Q: What is the target?

A: It is the UPF0102 protein D1F64_01240 from Hyphomicrobiales, or possibly one domain of it. Its site combines a helix bearing basic and hydrophobic side chains, a strand arginine and a tryptophan-containing loop. The structures and binding effects discussed here all come from computation, with nothing measured experimentally.

Q: The target sequence is: MTADPKRRRAHLWGLKAEARAALWLRLKGYRILARRYRTPRGEIDLVARRGGTVAIVEVKARDTRDAALEAITPANRRRVVEAANLWLSRNPRYNAATLRFDALLIAPGQWPHHMPNAFDADC

The starting 68-residue minibinder is: QSRFDVIMDFIGKLVDFLEEDEIDIPFDIEIFKKLYSFVNKNFSEASEILENGSKEDYKKFFERFKSQ

Computed backbone of the complex, before any changes:
């Protein structure tokens, strides 16, 4: 179980980025329902709710906002959707809510950038 | 890491710790502005807590903020 210094630093950066993302959502009026929700089918970074919407949020933390934006790809959408459906099956009180799949971009020195429907925008 | 980044990381962890203990704070932009200003005024302490602090250090810091 030898820790690679680059892997350790990336992990710690990821934890700080997730905390920043959660803070930003709270400022926008969201309540955080789940964090780092793991399923056999995938992991959801954040589940947040505001009104009738439940946002499934992917946090992209990179050295620049442009790099974080480029990290949004359709390739992992299926896994995230499957994980979200499992979360919803375990939280049926939100069955009537609209599920939305968002990205939240984190880069040093910049305010977080929340992109509602980021995965739908690629269609 | 810039001063902005340190303050944002500190506040993010602080709020996460408060949520873990189910401390309900009516967190809005006005509370955030006040907290940001307080952390900025106490930057050296906040930076040290972010680097080496325990959950209890964050809570003590927050209690001081509330007493303002």
């Amino acid at each position: 179980m030898t820790a690679d210094p680059k892997r350790r630093r990336a992990h710690l950066w990821g934890l700080k980025a997730e905390a920043r993302a959660a803070l930003w959502l709270r400022l926008k009026g969201y309540r955080i329902l789940a964090r780092r929700y793991r399923t056999p089918r995938g992991e959801i970074d954040l589940v947040a709710r505001r009104g009738g919407t439940v946002a499934i949020v992917e946090v992209k933390a990179r050295d620049t906002r442009d790099a974080a934006l480029e990290a949004i790809t359709p390739a992992n959408r299926r896994r995230v959707v499957e994980a979200a459906n499992l979360w919803l099956s375990r939280n049926p009180r939100y069955n009537a809510a609209t599920l939305r799949f968002d990205a939240l971009l984190i880069a040093p020195g910049q305010w977080p950038h929340h992109m509602p429907n980021a995965f739908d925008a690629d269609c | 890491q810039s001063r902005f980044d340190v303050i944002m990381d500190f506040i993010g962890k602080l709020v996460d710790f408060l949520e873990e203990d189910e401390i309900d704070i009516p967190f809005d932009i006005e509370i955030f502005k006040k907290l940001y200003s307080f952390v900025n005024k106490n930057f050296s302490e906040a930076s040290e807590i972010l680097e080496n602090g325990s959950k209890e250090d964050y809570k003590k810091f927050f209690e001081r903020f509330k007493s303002q």

How do they meet?

A: Mainly through the binder's first helix, helped by the following loop and second helix. Each step edits the baseline, the best design so far.

Q: What do D5N and E19R do? Binder Asp5 forms a salt bridge with target Arg20, touches Pro108 and hydrogen-bonds to the Gly109 backbone. Binder Glu19 pairs with target Arg26.

A: Computed binding goes down sharply, and no reliable pose emerges. Neutralizing one acid and reversing the other's charge probably suits these arginines poorly, though the effects cannot be separated.

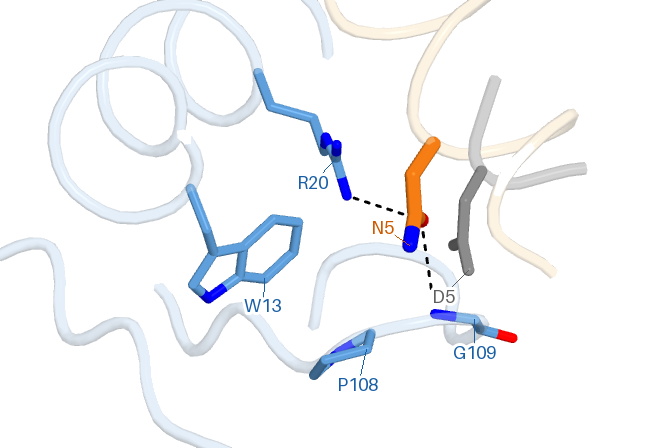
D5N near target Trp13, Arg20, Pro108 and Gly109, with the old side chain gray, the new one orange and target residues blue. Here and below, any dashes link polar atoms that lie close in one sampled model; a bond that most other predictions lack is treated as absent in the text.

Q: How about D16Q? Binder Asp16 lies against target Ala19 and Arg35, with salt bridges to Arg26 and Arg35.

A: Predicted affinity is much higher, and this becomes the baseline. Gln16 rests against target Arg35 without either salt bridge. The contacts do not explain the gain, though a neutral amide may be cheaper to shield from water.

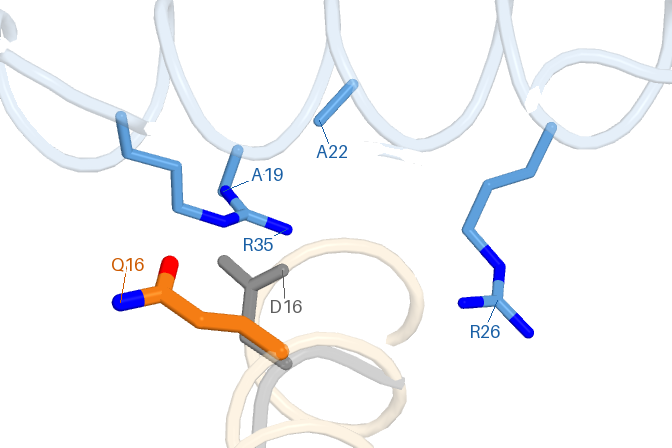
D16Q beside target Ala19, Ala22, Arg26 and Arg35.

Q: Next are F4R and I29L. Binder Phe4 sits against target Gly109, Gln110 and Trp111, while binder Ile29 grazes target Leu27.

A: The modelled interface deteriorates badly, leaving the binder's placement uncertain. Arginine plausibly makes a poor substitute for an aromatic ring on that loop, but I29L could contribute.

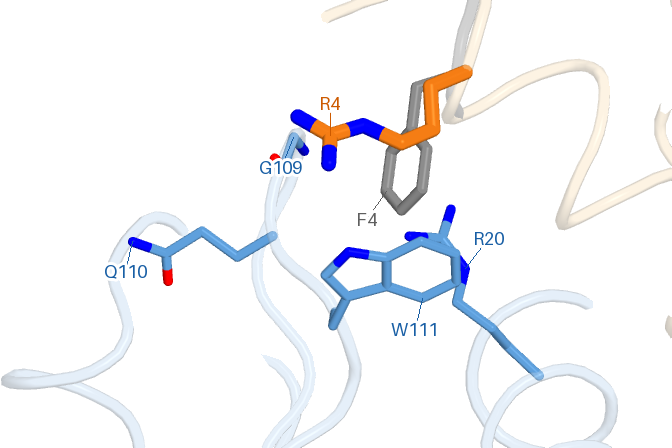
F4R, laid onto the baseline's pose, with target Arg20, Gly109, Gln110 and Trp111.

Q: And D5R, F27I and L50N? Binder Asp5 engages target Arg20 and the loop, binder Phe27 covers target Leu23 and Leu27, and Leu50, in the binder's third helix, meets target Lys16.

A: This variant is predicted to bind far more weakly, with no dependable pose. Arg5 might repel target Arg20, and the other edits shrink or remove hydrophobic side chains, so the cause is unresolved.

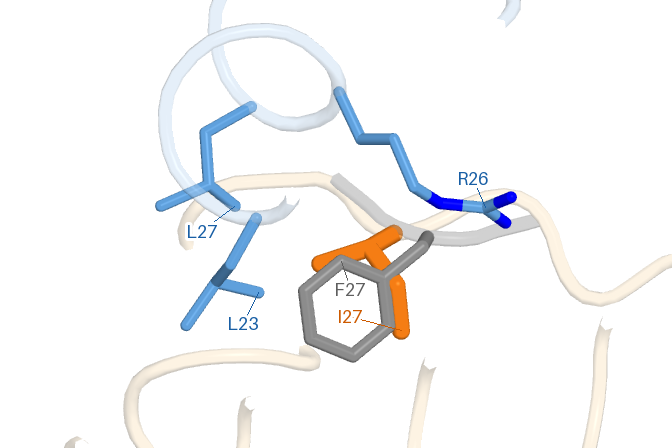
F27I, overlaid on the baseline's pose, near target Leu23, Arg26 and Leu27.

Q: What about G12A with E19D? Binder Gly12 only brushes target Ala19 and Leu23, and binder Glu19 now pairs with target Arg35.

A: The pair is predicted to boost binding, and both edits are kept. Ala12 nestles against target Ala19, Arg20 and Leu23, while Asp19 forms a salt bridge with Arg26. Binder Asp5 and Val15 also gain packing against target Arg20 and Leu23, respectively. The added methyl may fill a gap and steady the helix, though neither edit is tested alone here.

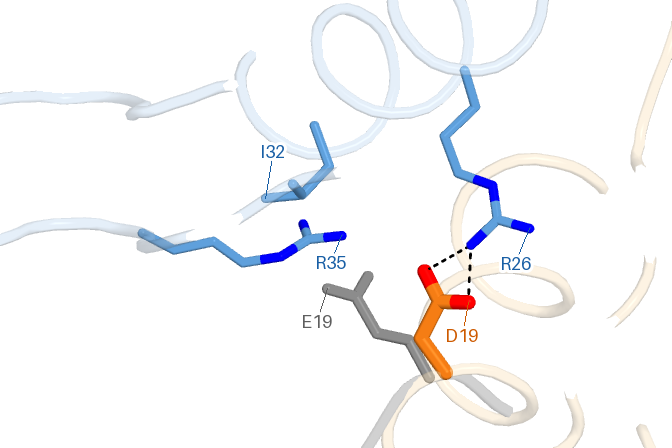
E19D among target Arg26, Ile32 and Arg35.

Q: Take D9N, I11E and F32A. Binder Asp9 touches target Lys16 and pairs with Arg20, binder Ile11 meets target Leu23, and binder Phe32 rests on target Leu27 and Trp111.

A: Predicted affinity is much lower, and the model finds no convincing arrangement. Losing a charge pair, placing an acid beside leucine and removing an aromatic ring could each do harm.

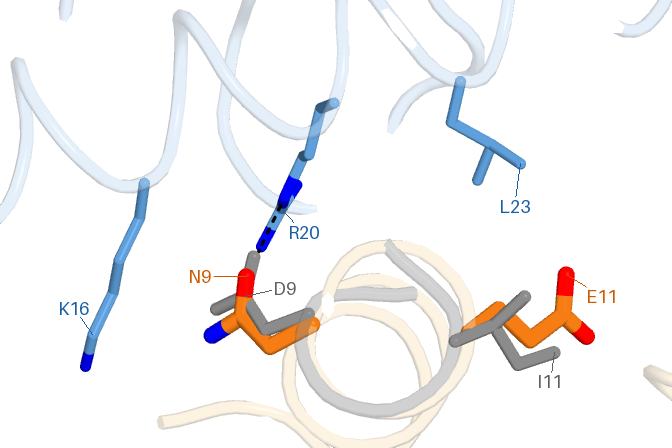
D9N and I11E with target Lys16, Arg20 and Leu23.

Q: What happens with M8I, A12E and I25F? Binder Met8 contacts target Arg20 and Trp111, and binder Ala12 contacts target Ala19, Arg20 and Leu23. The backbone of binder Ile25 hydrogen-bonds to target Arg26.

A: Computed binding goes down steeply. Ile8 keeps the same partners, Phe25 has no lasting contact, and Glu12 gains a salt bridge to target Arg20 but leaves Ala19 and Leu23. Binder Asp9 and Tyr36 gain interactions, while Asp5, Ile11 and Val15 lose packing. Glutamate may be too large and polar for this spot, although the other edits could share the blame.

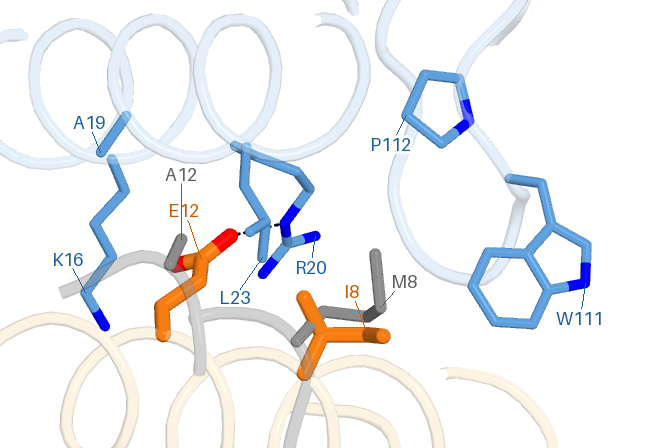
A12E and M8I near target Lys16, Ala19, Arg20, Leu23, Trp111 and Pro112.

Q: How do D5F and D24E fare? Binder Asp5 still links target Arg20, Pro108 and Gly109, while binder Asp24 skims target Arg31.

A: They are predicted to diminish binding greatly, and no trustworthy pose remains. Phenylalanine can supply neither the charge nor the side-chain hydrogen bond of aspartate, making it the likelier cause.

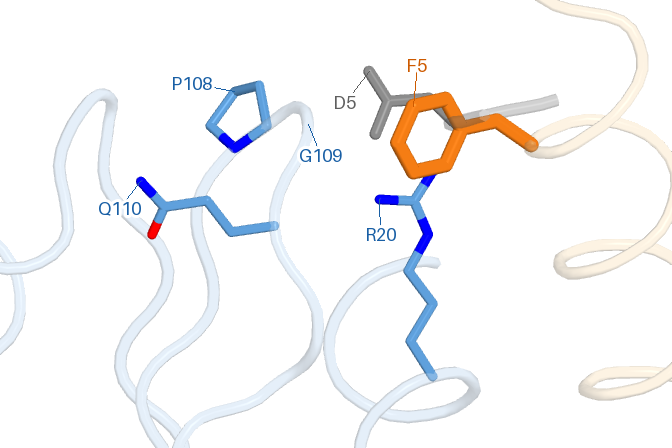
D5F beside target Arg20, Pro108, Gly109 and Gln110.

Q: Consider D24E, F27L and D28N in the binder's loop. Asp24 grazes target Arg31, Phe27 covers target Leu23 and Leu27, and Asp28 brushes target Leu27.

A: The modelled interface improves, and all three enter the baseline. Glu24 has no persistent contact, binder Leu27 retains only target Leu27, and Asn28 still brushes that residue. Binder Val15 loses its packing against target Leu23. These contacts offer no clear reason for the gain, but accepting D24E here points further toward D5F in the previous step.

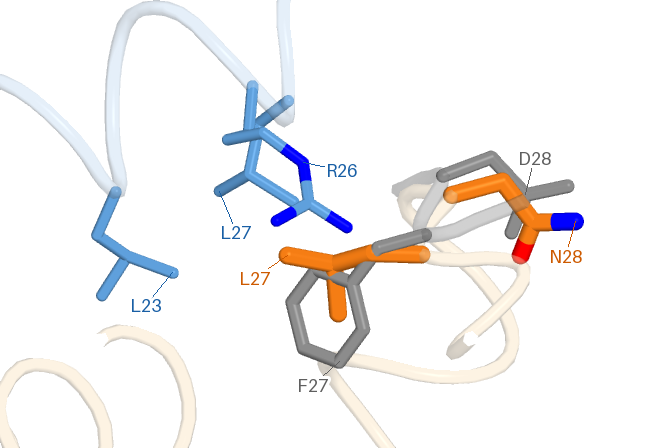
F27L and D28N with target Leu23, Arg26 and Leu27.

Q: What of D19E, I25F and I31T? Binder Asp19 now bridges target Arg26 and Arg35, binder Ile25 has its backbone bond to Arg26, and binder Ile31 has no regular partner.

A: Computed binding is about level, so the baseline stays. Glu19 keeps both salt bridges, Phe25 and Thr31 make no stable contact, and binder Leu27 picks up target Arg26. Either acid seems adequate, and the backbone bond appears dispensable.

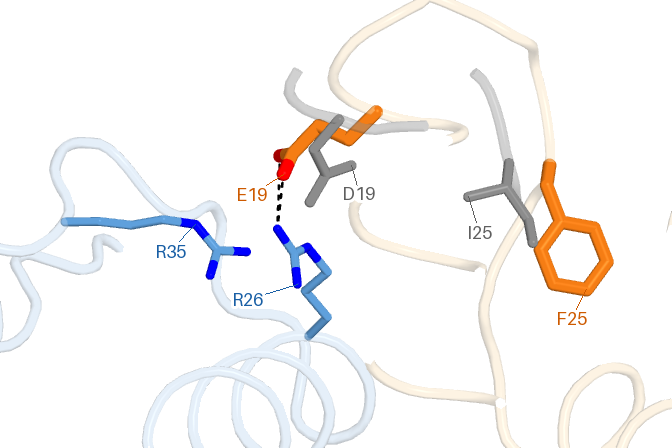
D19E and I25F near target Arg26 and Arg35.

Q: And V15M with D21A? Binder Val15 lightly touches target Leu23 and Arg26, while binder Asp21 has no consistent contact.

A: Predicted affinity is lower. Met15 touches the same residues just as lightly, and Ala21 gains nothing. The longer side chain apparently adds no useful packing, though either edit could be responsible.

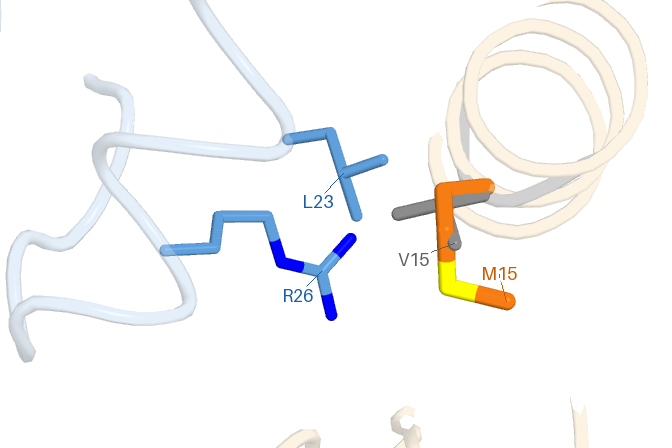
V15M beside target Leu23 and Arg26.

Q: What does D19E do alone, replacing the binder aspartate that pairs with target Arg26 and Arg35?

A: Predicted affinity hardly moves, and the edit is not kept. Glu19 holds both bridges and leans on target Arg26, while binder Ile25 loses its backbone bond. Charge seems to matter more than length, which hints that G12A drove the earlier gain from G12A with E19D.

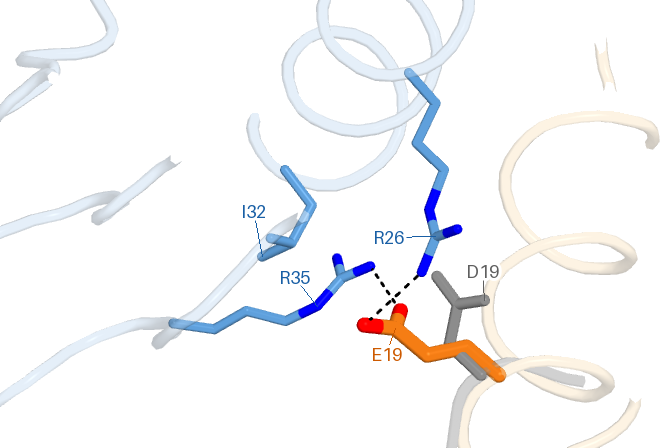
D19E with target Arg26, Ile32 and Arg35.

Q: How about F4K, D5H and I25Q? Binder Phe4 lies along the target's Gly109 to Trp111, binder Asp5 engages target Arg20, Pro108 and Gly109, and binder Ile25 bonds to target Arg26.

A: The modelled interface deteriorates severely, with no credible pose. Losing both the ring and the acid probably loosens the start of the helix. That fits the earlier changes at these positions, although none is isolated.

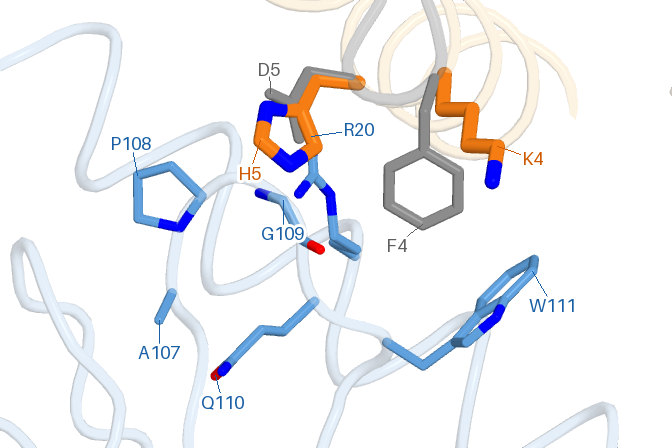
D5H and F4K near target Arg20 and the stretch from Ala107 to Trp111.

Q: Suppose D19E comes with N40D? Binder Asp19 bridges target Arg26 and Arg35, and Asn40, in the binder's second helix, has no steady partner.

A: Computed binding is essentially unchanged, and the baseline stands. Glu19 preserves the bridges, and binder Ile25's bond disappears. Asp40 makes no lasting contact, which probably explains its lack of effect.

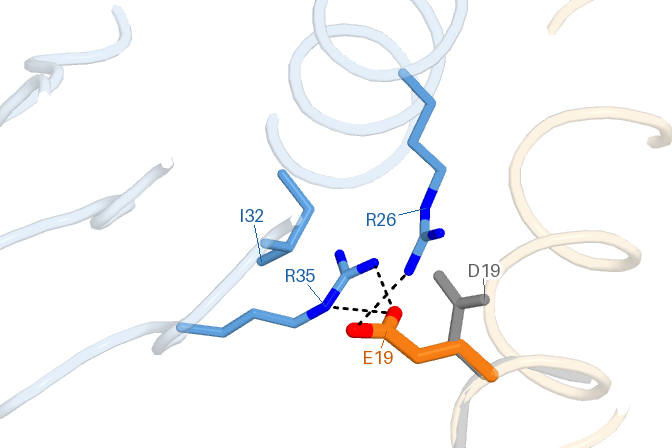
D19E facing target Arg26, Ile32 and Arg35.

Q: What about V15M by itself, where the binder's valine skims target Leu23 and Arg26?

A: It is predicted to bind more weakly. Met15 only grazes target Leu23, and binder Ile25 loses its bond to Arg26. So V15M carries a cost without D21A, perhaps because flexible methionine fits less well than compact valine.

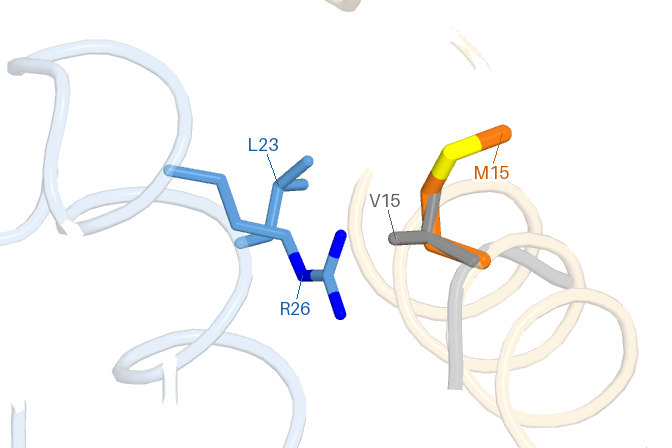
V15M near target Leu23 and Arg26.

Q: And D19E with S44K? Binder Asp19 pairs with target Arg26 and Arg35, while Ser44, in the binder's third helix, has no regular contact.

A: Predicted affinity stays much the same, so neither edit is adopted. Glu19 bridges only target Arg35, binder Ile25's bond is lost, and Lys44 finds no partner. Pairing with one arginine may be enough here.

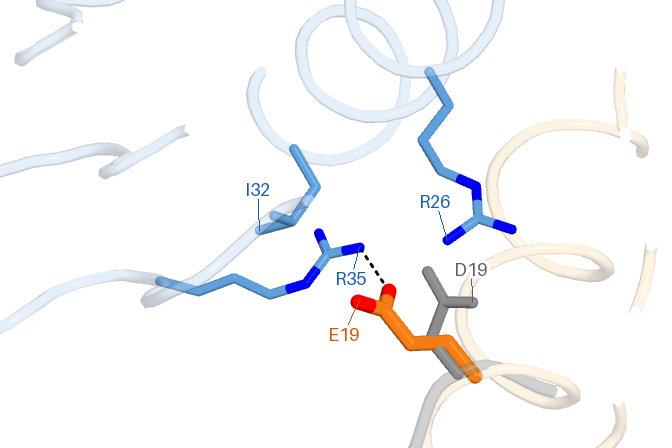
D19E alongside target Arg26, Ile32 and Arg35.

Q: Which design is best overall?

A: The one carrying G12A, D16Q, E19D, D24E, F27L and D28N. It is predicted to bind far more tightly than the start, with a confidently modelled interface.

Its sequence is: QSRFDVIMDFIAKLVQFLDEDEIEIPLNIEIFKKLYSFVNKNFSEASEILENGSKEDYKKFFERFKSQ

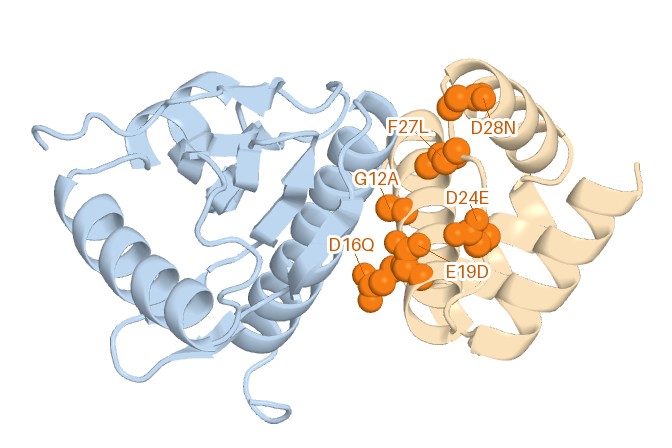
The whole final complex, with the target pale blue, the binder pale orange and side chains that differ from the start as orange spheres.

Q: What does this target want from a binder?

A: The predictions favor acids at binder positions 5 and 9 facing target Arg20, and either aspartate or glutamate at 19 facing Arg26 and Arg35. Between them, neutral glutamine is preferred to aspartate at 16, so extra salt bridges do not guarantee a gain.

They also favor hydrophobic coverage: binder Phe4, Met8 and Phe32 around target Trp111, binder Ile11 and a small Ala12 against target Leu23, and the binder's Leu27 against the target's Leu27. Valine is preferred to methionine at binder position 15.

They argue against removing the acid at binder position 5, adding positive charge at 4 or 19, or putting glutamate at 11 or 12. Those warnings come from combined edits, so they are less certain than the single-edit lessons at 15, 16 and 19.